Mutations in a nanobody designed against 7,8-dihydroneopterin aldolase

A tryptophan on a helix is the most distinctive residue of the site examined on 7,8-dihydroneopterin aldolase from Acidobacteriota. The binder was a 124-residue nanobody, and numbering runs sequentially along each chain, not by an antibody scheme. All structures and binding effects were calculated and would have to be checked by experiment.

Target sequence: MDQVFIHRLETYCIVGVNPWEREVQQKVCLDIVMDCSTREAAADDDMAKAVDYRAVAKAVLDLVTNSRFYLVEALAEAVAKLILEVQPRVQAVTVTVSKPGAVRFAQEVGVRIRREREKPQ

Starting nanobody: QVQLVESGGGLVQAGGSLRLSCAASERTFRIKIMGWFRQAPGKEREFVAAINWDDGHTDYADSVKGRFTISRDNNKNTISLQMNSLKPEDTAVYYCAAPVQGSGGFYYDWDDHWGQGTQVTVSS

That tryptophan, Trp20, and nearby Val24 were initially covered by nonpolar nanobody side chains, while CDR2 met target Tyr12 and Gln25, and CDR3 reached target Gly101 and Ala102. Each candidate was compared with the working design, the best so far, and its mutations were kept only where stated.

1. Proline 99 to glutamine, serine 103 to asparagine and phenylalanine 106 to isoleucine, all in CDR3, left predicted binding about the same. Gln99 lay against target Trp20 as proline had, position 103 still grazed target Arg104, and position 106 lost a faint contact with target Val103. Nanobody Trp110 exchanged target Trp20 for Ala102.

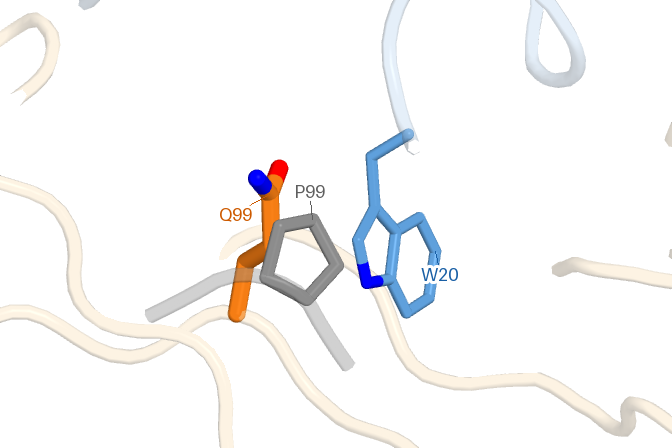
Proline 99 to glutamine beside target Trp20, with the old side chain gray, the new one orange and target residues blue. These views use one predicted model apiece and draw its polar contacts as dashes; the text counts only contacts that most of the models share.

2. Arginine 30 to isoleucine and lysine 32 to tyrosine in CDR1, with proline 99 to valine, gave a predicted gain. Where lysine had only brushed target Gly101, Tyr32 packed against target Trp20 and Gln26 and hydrogen-bonded to the latter, uses well suited to a ring bearing a hydroxyl. Val99 stayed on Trp20 and Ile30 grazed target Arg104. The pose shifted, and nanobody Phe37 and Ala97 left Trp20. All three mutations entered the working design, their separate contributions unknown.

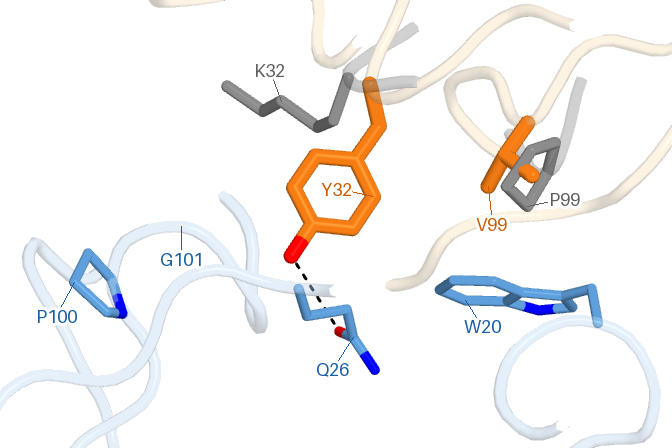
Lysine 32 to tyrosine and proline 99 to valine, with target Trp20, Gln26, Pro100 and Gly101.

3. Alanine 50 to proline in CDR2, with tyrosine 107 to tryptophan in CDR3, was predicted to impair binding. Ala50 had lightly touched target Val24, and Tyr107 target Arg104 and Phe105. No reliable pose emerged, so backbone strain from proline and crowding by tryptophan remained conjectures.

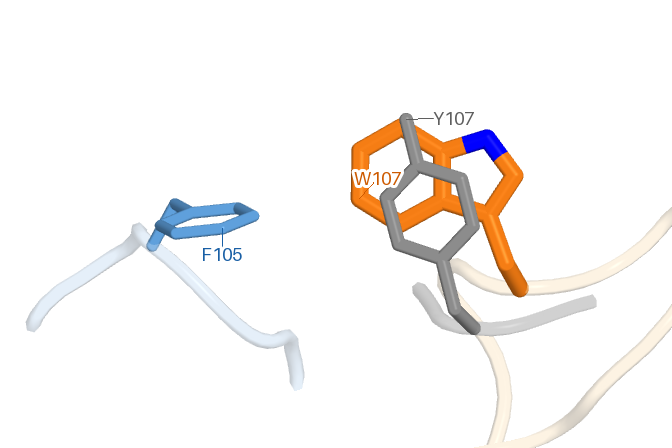
Tyrosine 107 to tryptophan near target Phe105.

4. Predicted binding was weaker with tyrosine 32 to tryptophan and tyrosine 107 to phenylalanine. In a shifted pose, Trp32 rested on target Gly101, without tyrosine's packing on Trp20 and Gln26 or its hydrogen bond. Phe107 grazed target Val103 in place of Arg104 and Phe105. The larger ring at 32 may have fitted poorly, though it was not tested alone.

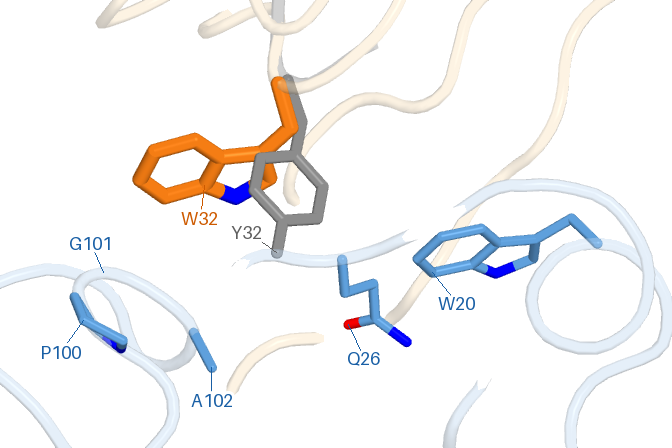
Tyrosine 32 to tryptophan among target Trp20, Gln26, Gly101 and Ala102.

5. Histidine 57 to valine in CDR2 and tyrosine 108 to alanine in CDR3 produced a large predicted loss. His57 had packed on target Tyr12 and hydrogen-bonded to Gln25, while Tyr108 had shared a backbone hydrogen bond with target Arg104. Both replacements removed a ring, but the candidate could not be placed with confidence to show which mattered.

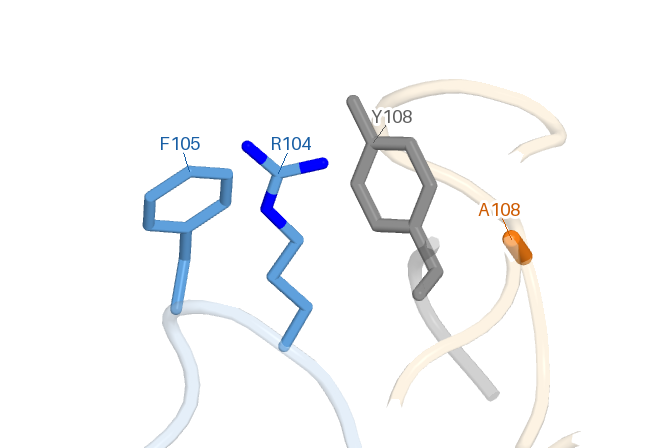
Tyrosine 108 to alanine near target Arg104 and Phe105.

6. Tyrosine 108 to leucine alone made little difference to predicted binding. The backbone bond to target Arg104 disappeared, and leucine only skimmed target Ala102. Neither that bond nor the aromatic ring appeared essential.

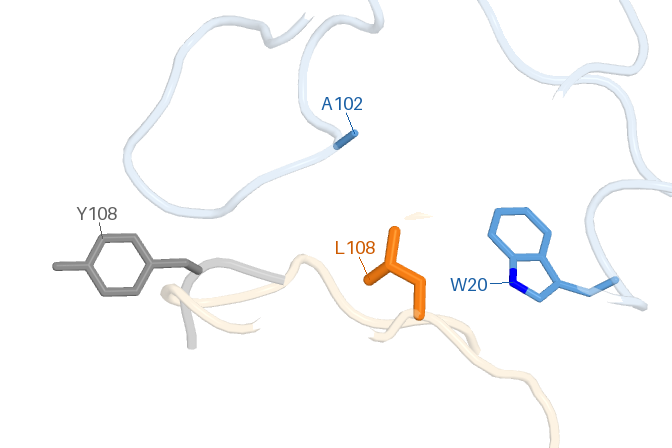
Tyrosine 108 to leucine near target Trp20 and Ala102, with the old binder laid onto the new pose.

7. Tyrosine 108 to valine resulted in a predicted loss. The pose moved and Val108 had no lasting target contact. Since leucine had also given up the Arg104 bond, its absence was an insufficient explanation; the shorter, beta-branched valine may have supported the loop less well.

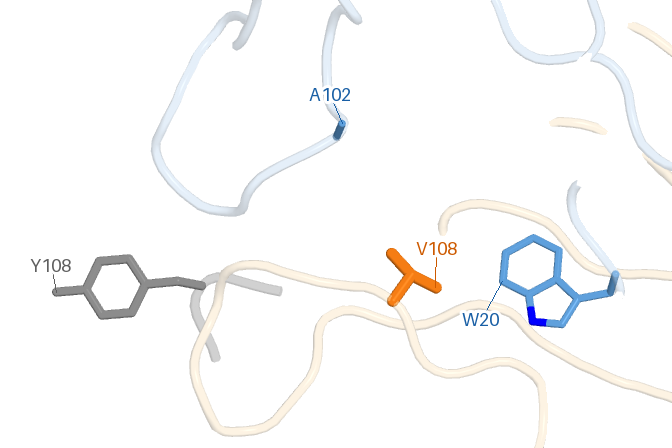
Tyrosine 108 to valine near target Trp20 and Ala102, with the old binder overlaid on the new pose.

8. Alanine 50 to serine with histidine 57 to methionine weakened predicted binding. Ser50 touched target Val24 as lightly as alanine had. Met57 kept the packing on target Tyr12 but not the hydrogen bond to Gln25, and nanobody Asp59 also left Gln25. Nanobody Tyr32 gained contact with target Ala102, which apparently did not offset the looser hold on Gln25.

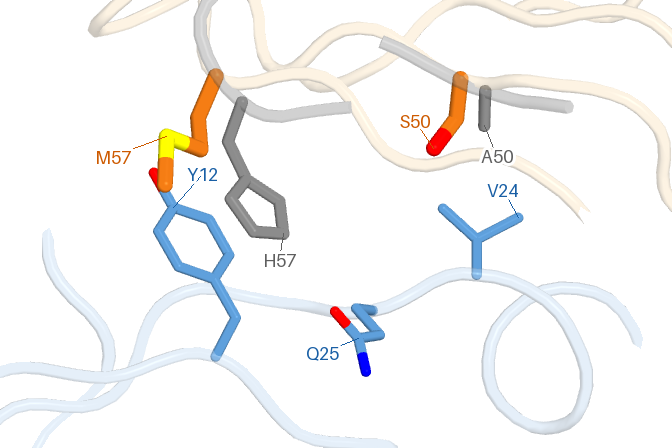
Histidine 57 to methionine and alanine 50 to serine, with target Tyr12, Val24 and Gln25.

9. Aspartate 59 to proline, in CDR2, was predicted to impair binding. Aspartate had lain against target Gln25, and the candidate had no dependable pose. Proline lacks both a polar side chain and a backbone NH, so it may have disturbed that contact or the local fold.

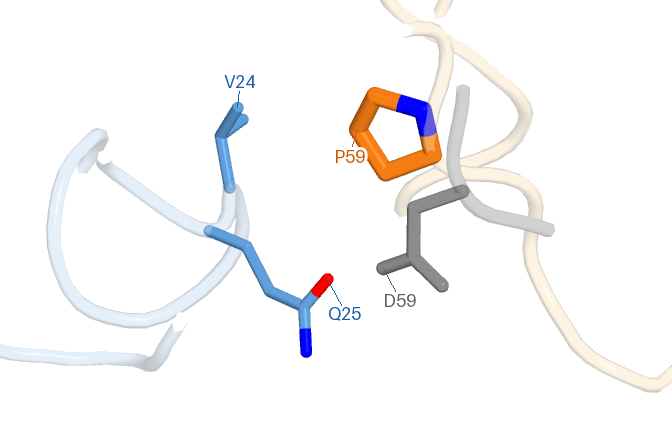
Aspartate 59 to proline beside target Val24 and Gln25.

10. Isoleucine 30 to aspartate, aspartate 55 to valine and aspartate 59 to asparagine together gave a predicted loss. Previously Ile30 had grazed target Arg104, Asp59 had packed on Gln25, and Asp55 in CDR2 had formed a hydrogen bond to Tyr12 and a salt bridge with Lys27. Valine can form neither, a plausible cost, although the new pose was too uncertain to interpret.

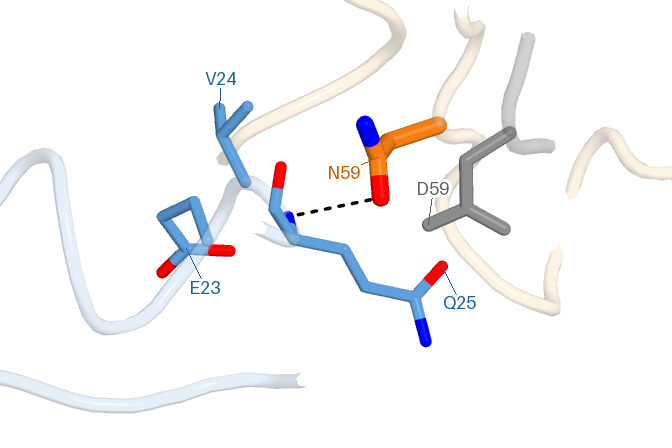
Aspartate 59 to asparagine near target Glu23, Val24 and Gln25.

11. Aspartate 112 to methionine, in CDR3, was predicted to improve binding. Both residues packed on target Trp20, but a flexible, nonpolar side chain probably suited the indole better than a carboxylate, which is costly to shield from water. Backbone hydrogen bonds also appeared from nanobody Gly102 to target Arg104 and from nanobody Trp110 to Trp20. Met112 was kept.

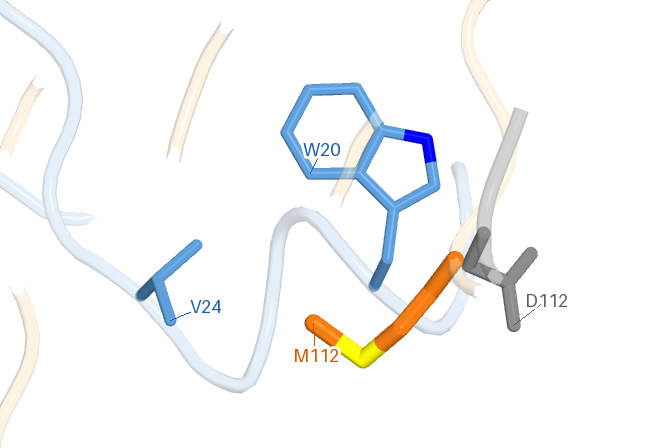
Aspartate 112 to methionine beside target Trp20 and Val24.

12. With tyrosine 32 to lysine and glycine 102 to serine in CDR3, predicted binding was stronger. Lys32 packed on target Trp20 but lost tyrosine's contacts with Gln26, and Ser102 retained the backbone bond to target Arg104. Nanobody Met112 reached target Val24, while Trp110 left target Ala102. These contacts did not clearly explain the result, though serine may have stiffened the loop. Both mutations were carried forward.

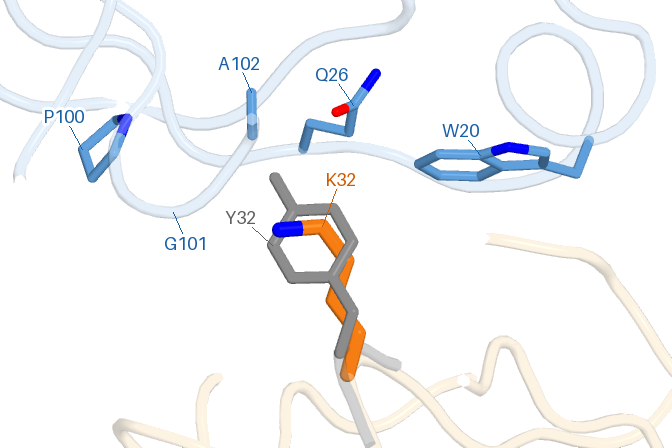
Tyrosine 32 to lysine among target Trp20, Gln26, Gly101 and Ala102.

13. Aspartate 55 to asparagine and aspartate 59 to serine led to weaker predicted binding. Asn55 preserved the hydrogen bond to target Tyr12 but, being neutral, lost the salt bridge with Lys27. The shorter Ser59 scarcely reached target Gln25, and nanobody Met112 came off Val24. Either the missing charge or the reduced packing could have been responsible.

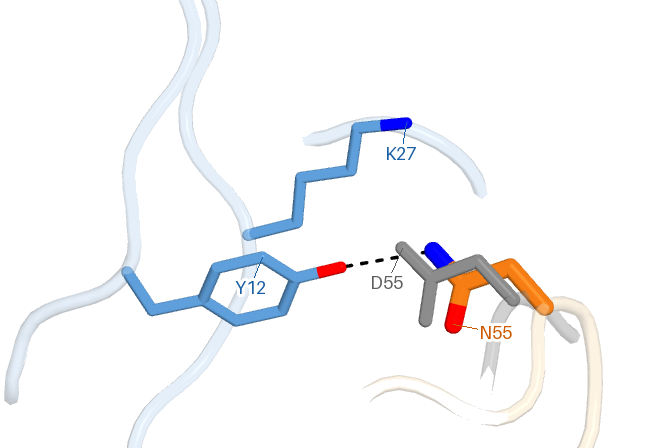
Aspartate 55 to asparagine with target Tyr12 and Lys27.

14. Isoleucine 30 to arginine, lysine 32 to tyrosine and glutamine 101 to arginine in CDR3 yielded a predicted gain. In a shifted pose, Tyr32 packed on target Trp20, Gln26, Gly101 and Ala102 and again hydrogen-bonded to Gln26. Position 30 let go of target Arg104, while Arg101 packed on it, where glutamine had barely reached, and bonded to the backbone of target Gly101. Nanobody Ser102 now paired backbone to backbone with target Ala102 and Arg104, replacing earlier bonds from Ser102 and Ser103 to Arg104; Met112 left target Val24. A closer fit along this target loop probably helped, and all three mutations joined the working design.

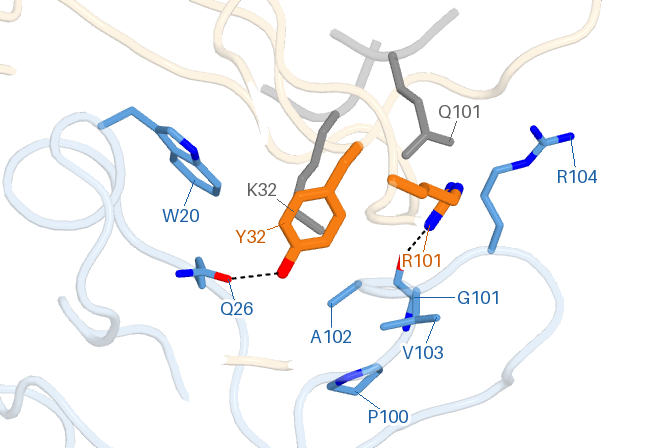
Lysine 32 to tyrosine and glutamine 101 to arginine, with target Trp20, Gln26 and the stretch from Pro100 to Arg104.

15. Tyrosine 32 to isoleucine, with phenylalanine 106 to proline and aspartate 109 to glutamate in CDR3, brought a large predicted loss. Ile32 held none of tyrosine's contacts, position 106 remained off the target, and Glu109 lost a marginal contact with target Asn18. As the pose shifted, nanobody Arg101 stopped packing on target Arg104 and Ser102 lost its backbone pairing, although His57 regained its bond to target Gln25. Removing the ring or bending CDR3 with proline could each have contributed.

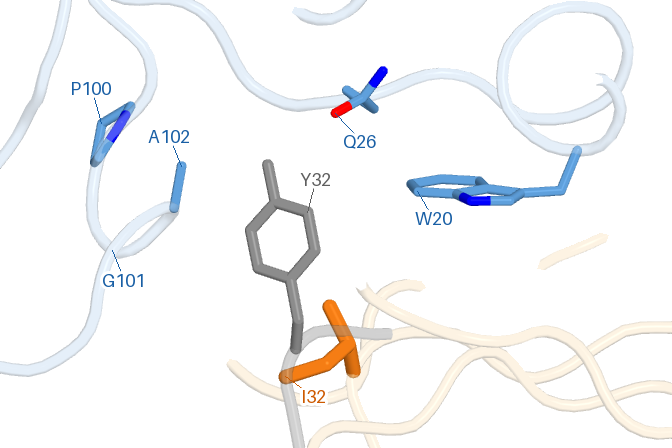
Tyrosine 32 to isoleucine among target Trp20, Gln26, Gly101 and Ala102.

16. Phenylalanine 106 to tyrosine left predicted binding essentially unchanged. Neither ring made steady contact with the target, so the added hydroxyl presumably had no partner there.

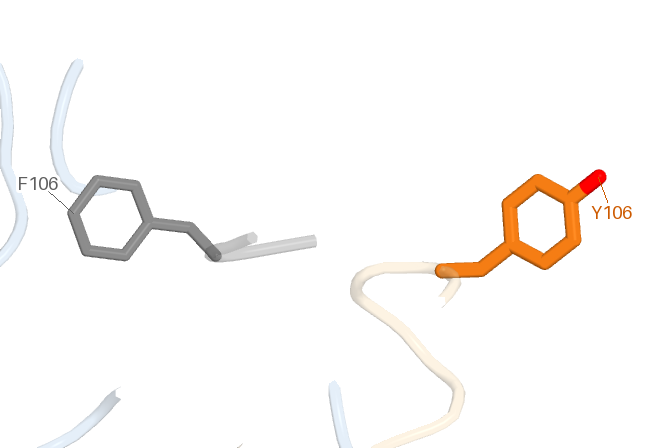
Phenylalanine 106 to tyrosine, with the old binder laid onto the new pose and no target residue close enough to draw.

17. Asparagine 52 to histidine in CDR2, with valine 99 to glutamate, was predicted to impair binding severely. Asn52 had packed on target Tyr12 and Val99 on Trp20, and no trustworthy pose remained. As neutral glutamine had been tolerated at 99 earlier, a negative charge against the indole was one suspect; histidine's extra bulk was another.

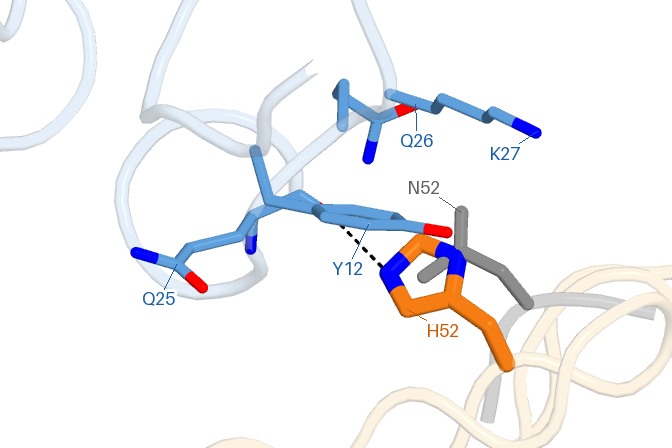
Asparagine 52 to histidine near target Tyr12, Gln25, Gln26 and Lys27.

18. Predicted binding was far weaker after tyrosine 32 to histidine and histidine 57 to valine. Tyr32 had spanned target Trp20, Gln26, Gly101 and Ala102, and His57 had rested on target Tyr12; the candidate's placement was unresolved. Both candidates carrying Val57 showed large predicted losses, casting suspicion on it without isolating it.

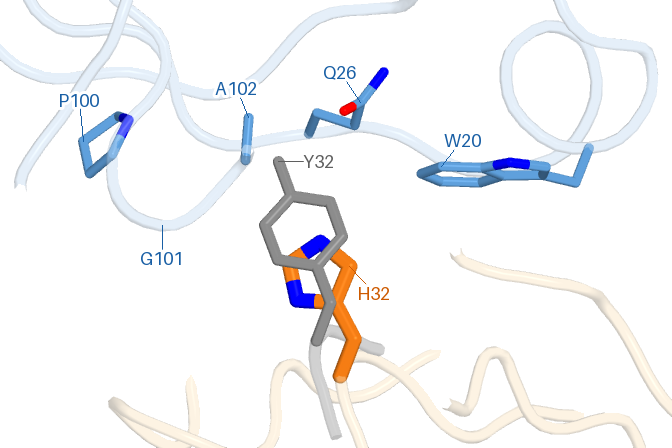
Tyrosine 32 to histidine among target Trp20, Gln26, Gly101 and Ala102.

Candidate 14 was the best design overall, with a confidently modelled interface and far stronger predicted binding than the start. It differed from the start by Tyr32, Val99, Arg101, Ser102 and Met112.

Final nanobody: QVQLVESGGGLVQAGGSLRLSCAASERTFRIYIMGWFRQAPGKEREFVAAINWDDGHTDYADSVKGRFTISRDNNKNTISLQMNSLKPEDTAVYYCAAVVRSSGGFYYDWDMHWGQGTQVTVSS

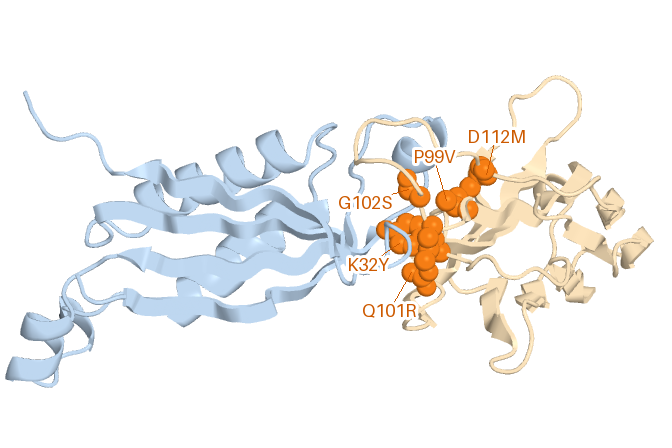
The whole final complex, with the target pale blue, the binder pale orange and side chains that differ from the start as orange spheres.

The predictions favored nonpolar cover for target Trp20 and Val24, supplied by nanobody Ile33, Phe37, Phe47, Val99, Trp110 and Met112; only methionine's benefit was shown in isolation. Position 32 was best served by tyrosine, which linked Trp20, Gln26 and the neighboring target loop, although lysine also featured in a predicted gain. That loop, Gly101 to Arg104, favored a long arginine at nanobody position 101 and backbone pairing from Ser102. Around target Tyr12, Gln25 and Lys27, the predictions favored the original polar residues Asn52, Asp55, His57 and Asp59.

They disfavored proline at 59 and valine at 108 and, less certainly because other mutations accompanied them, proline at 50, valine at 57, loss of the charge at 55, an acid at 99, and tryptophan, isoleucine or histidine at 32.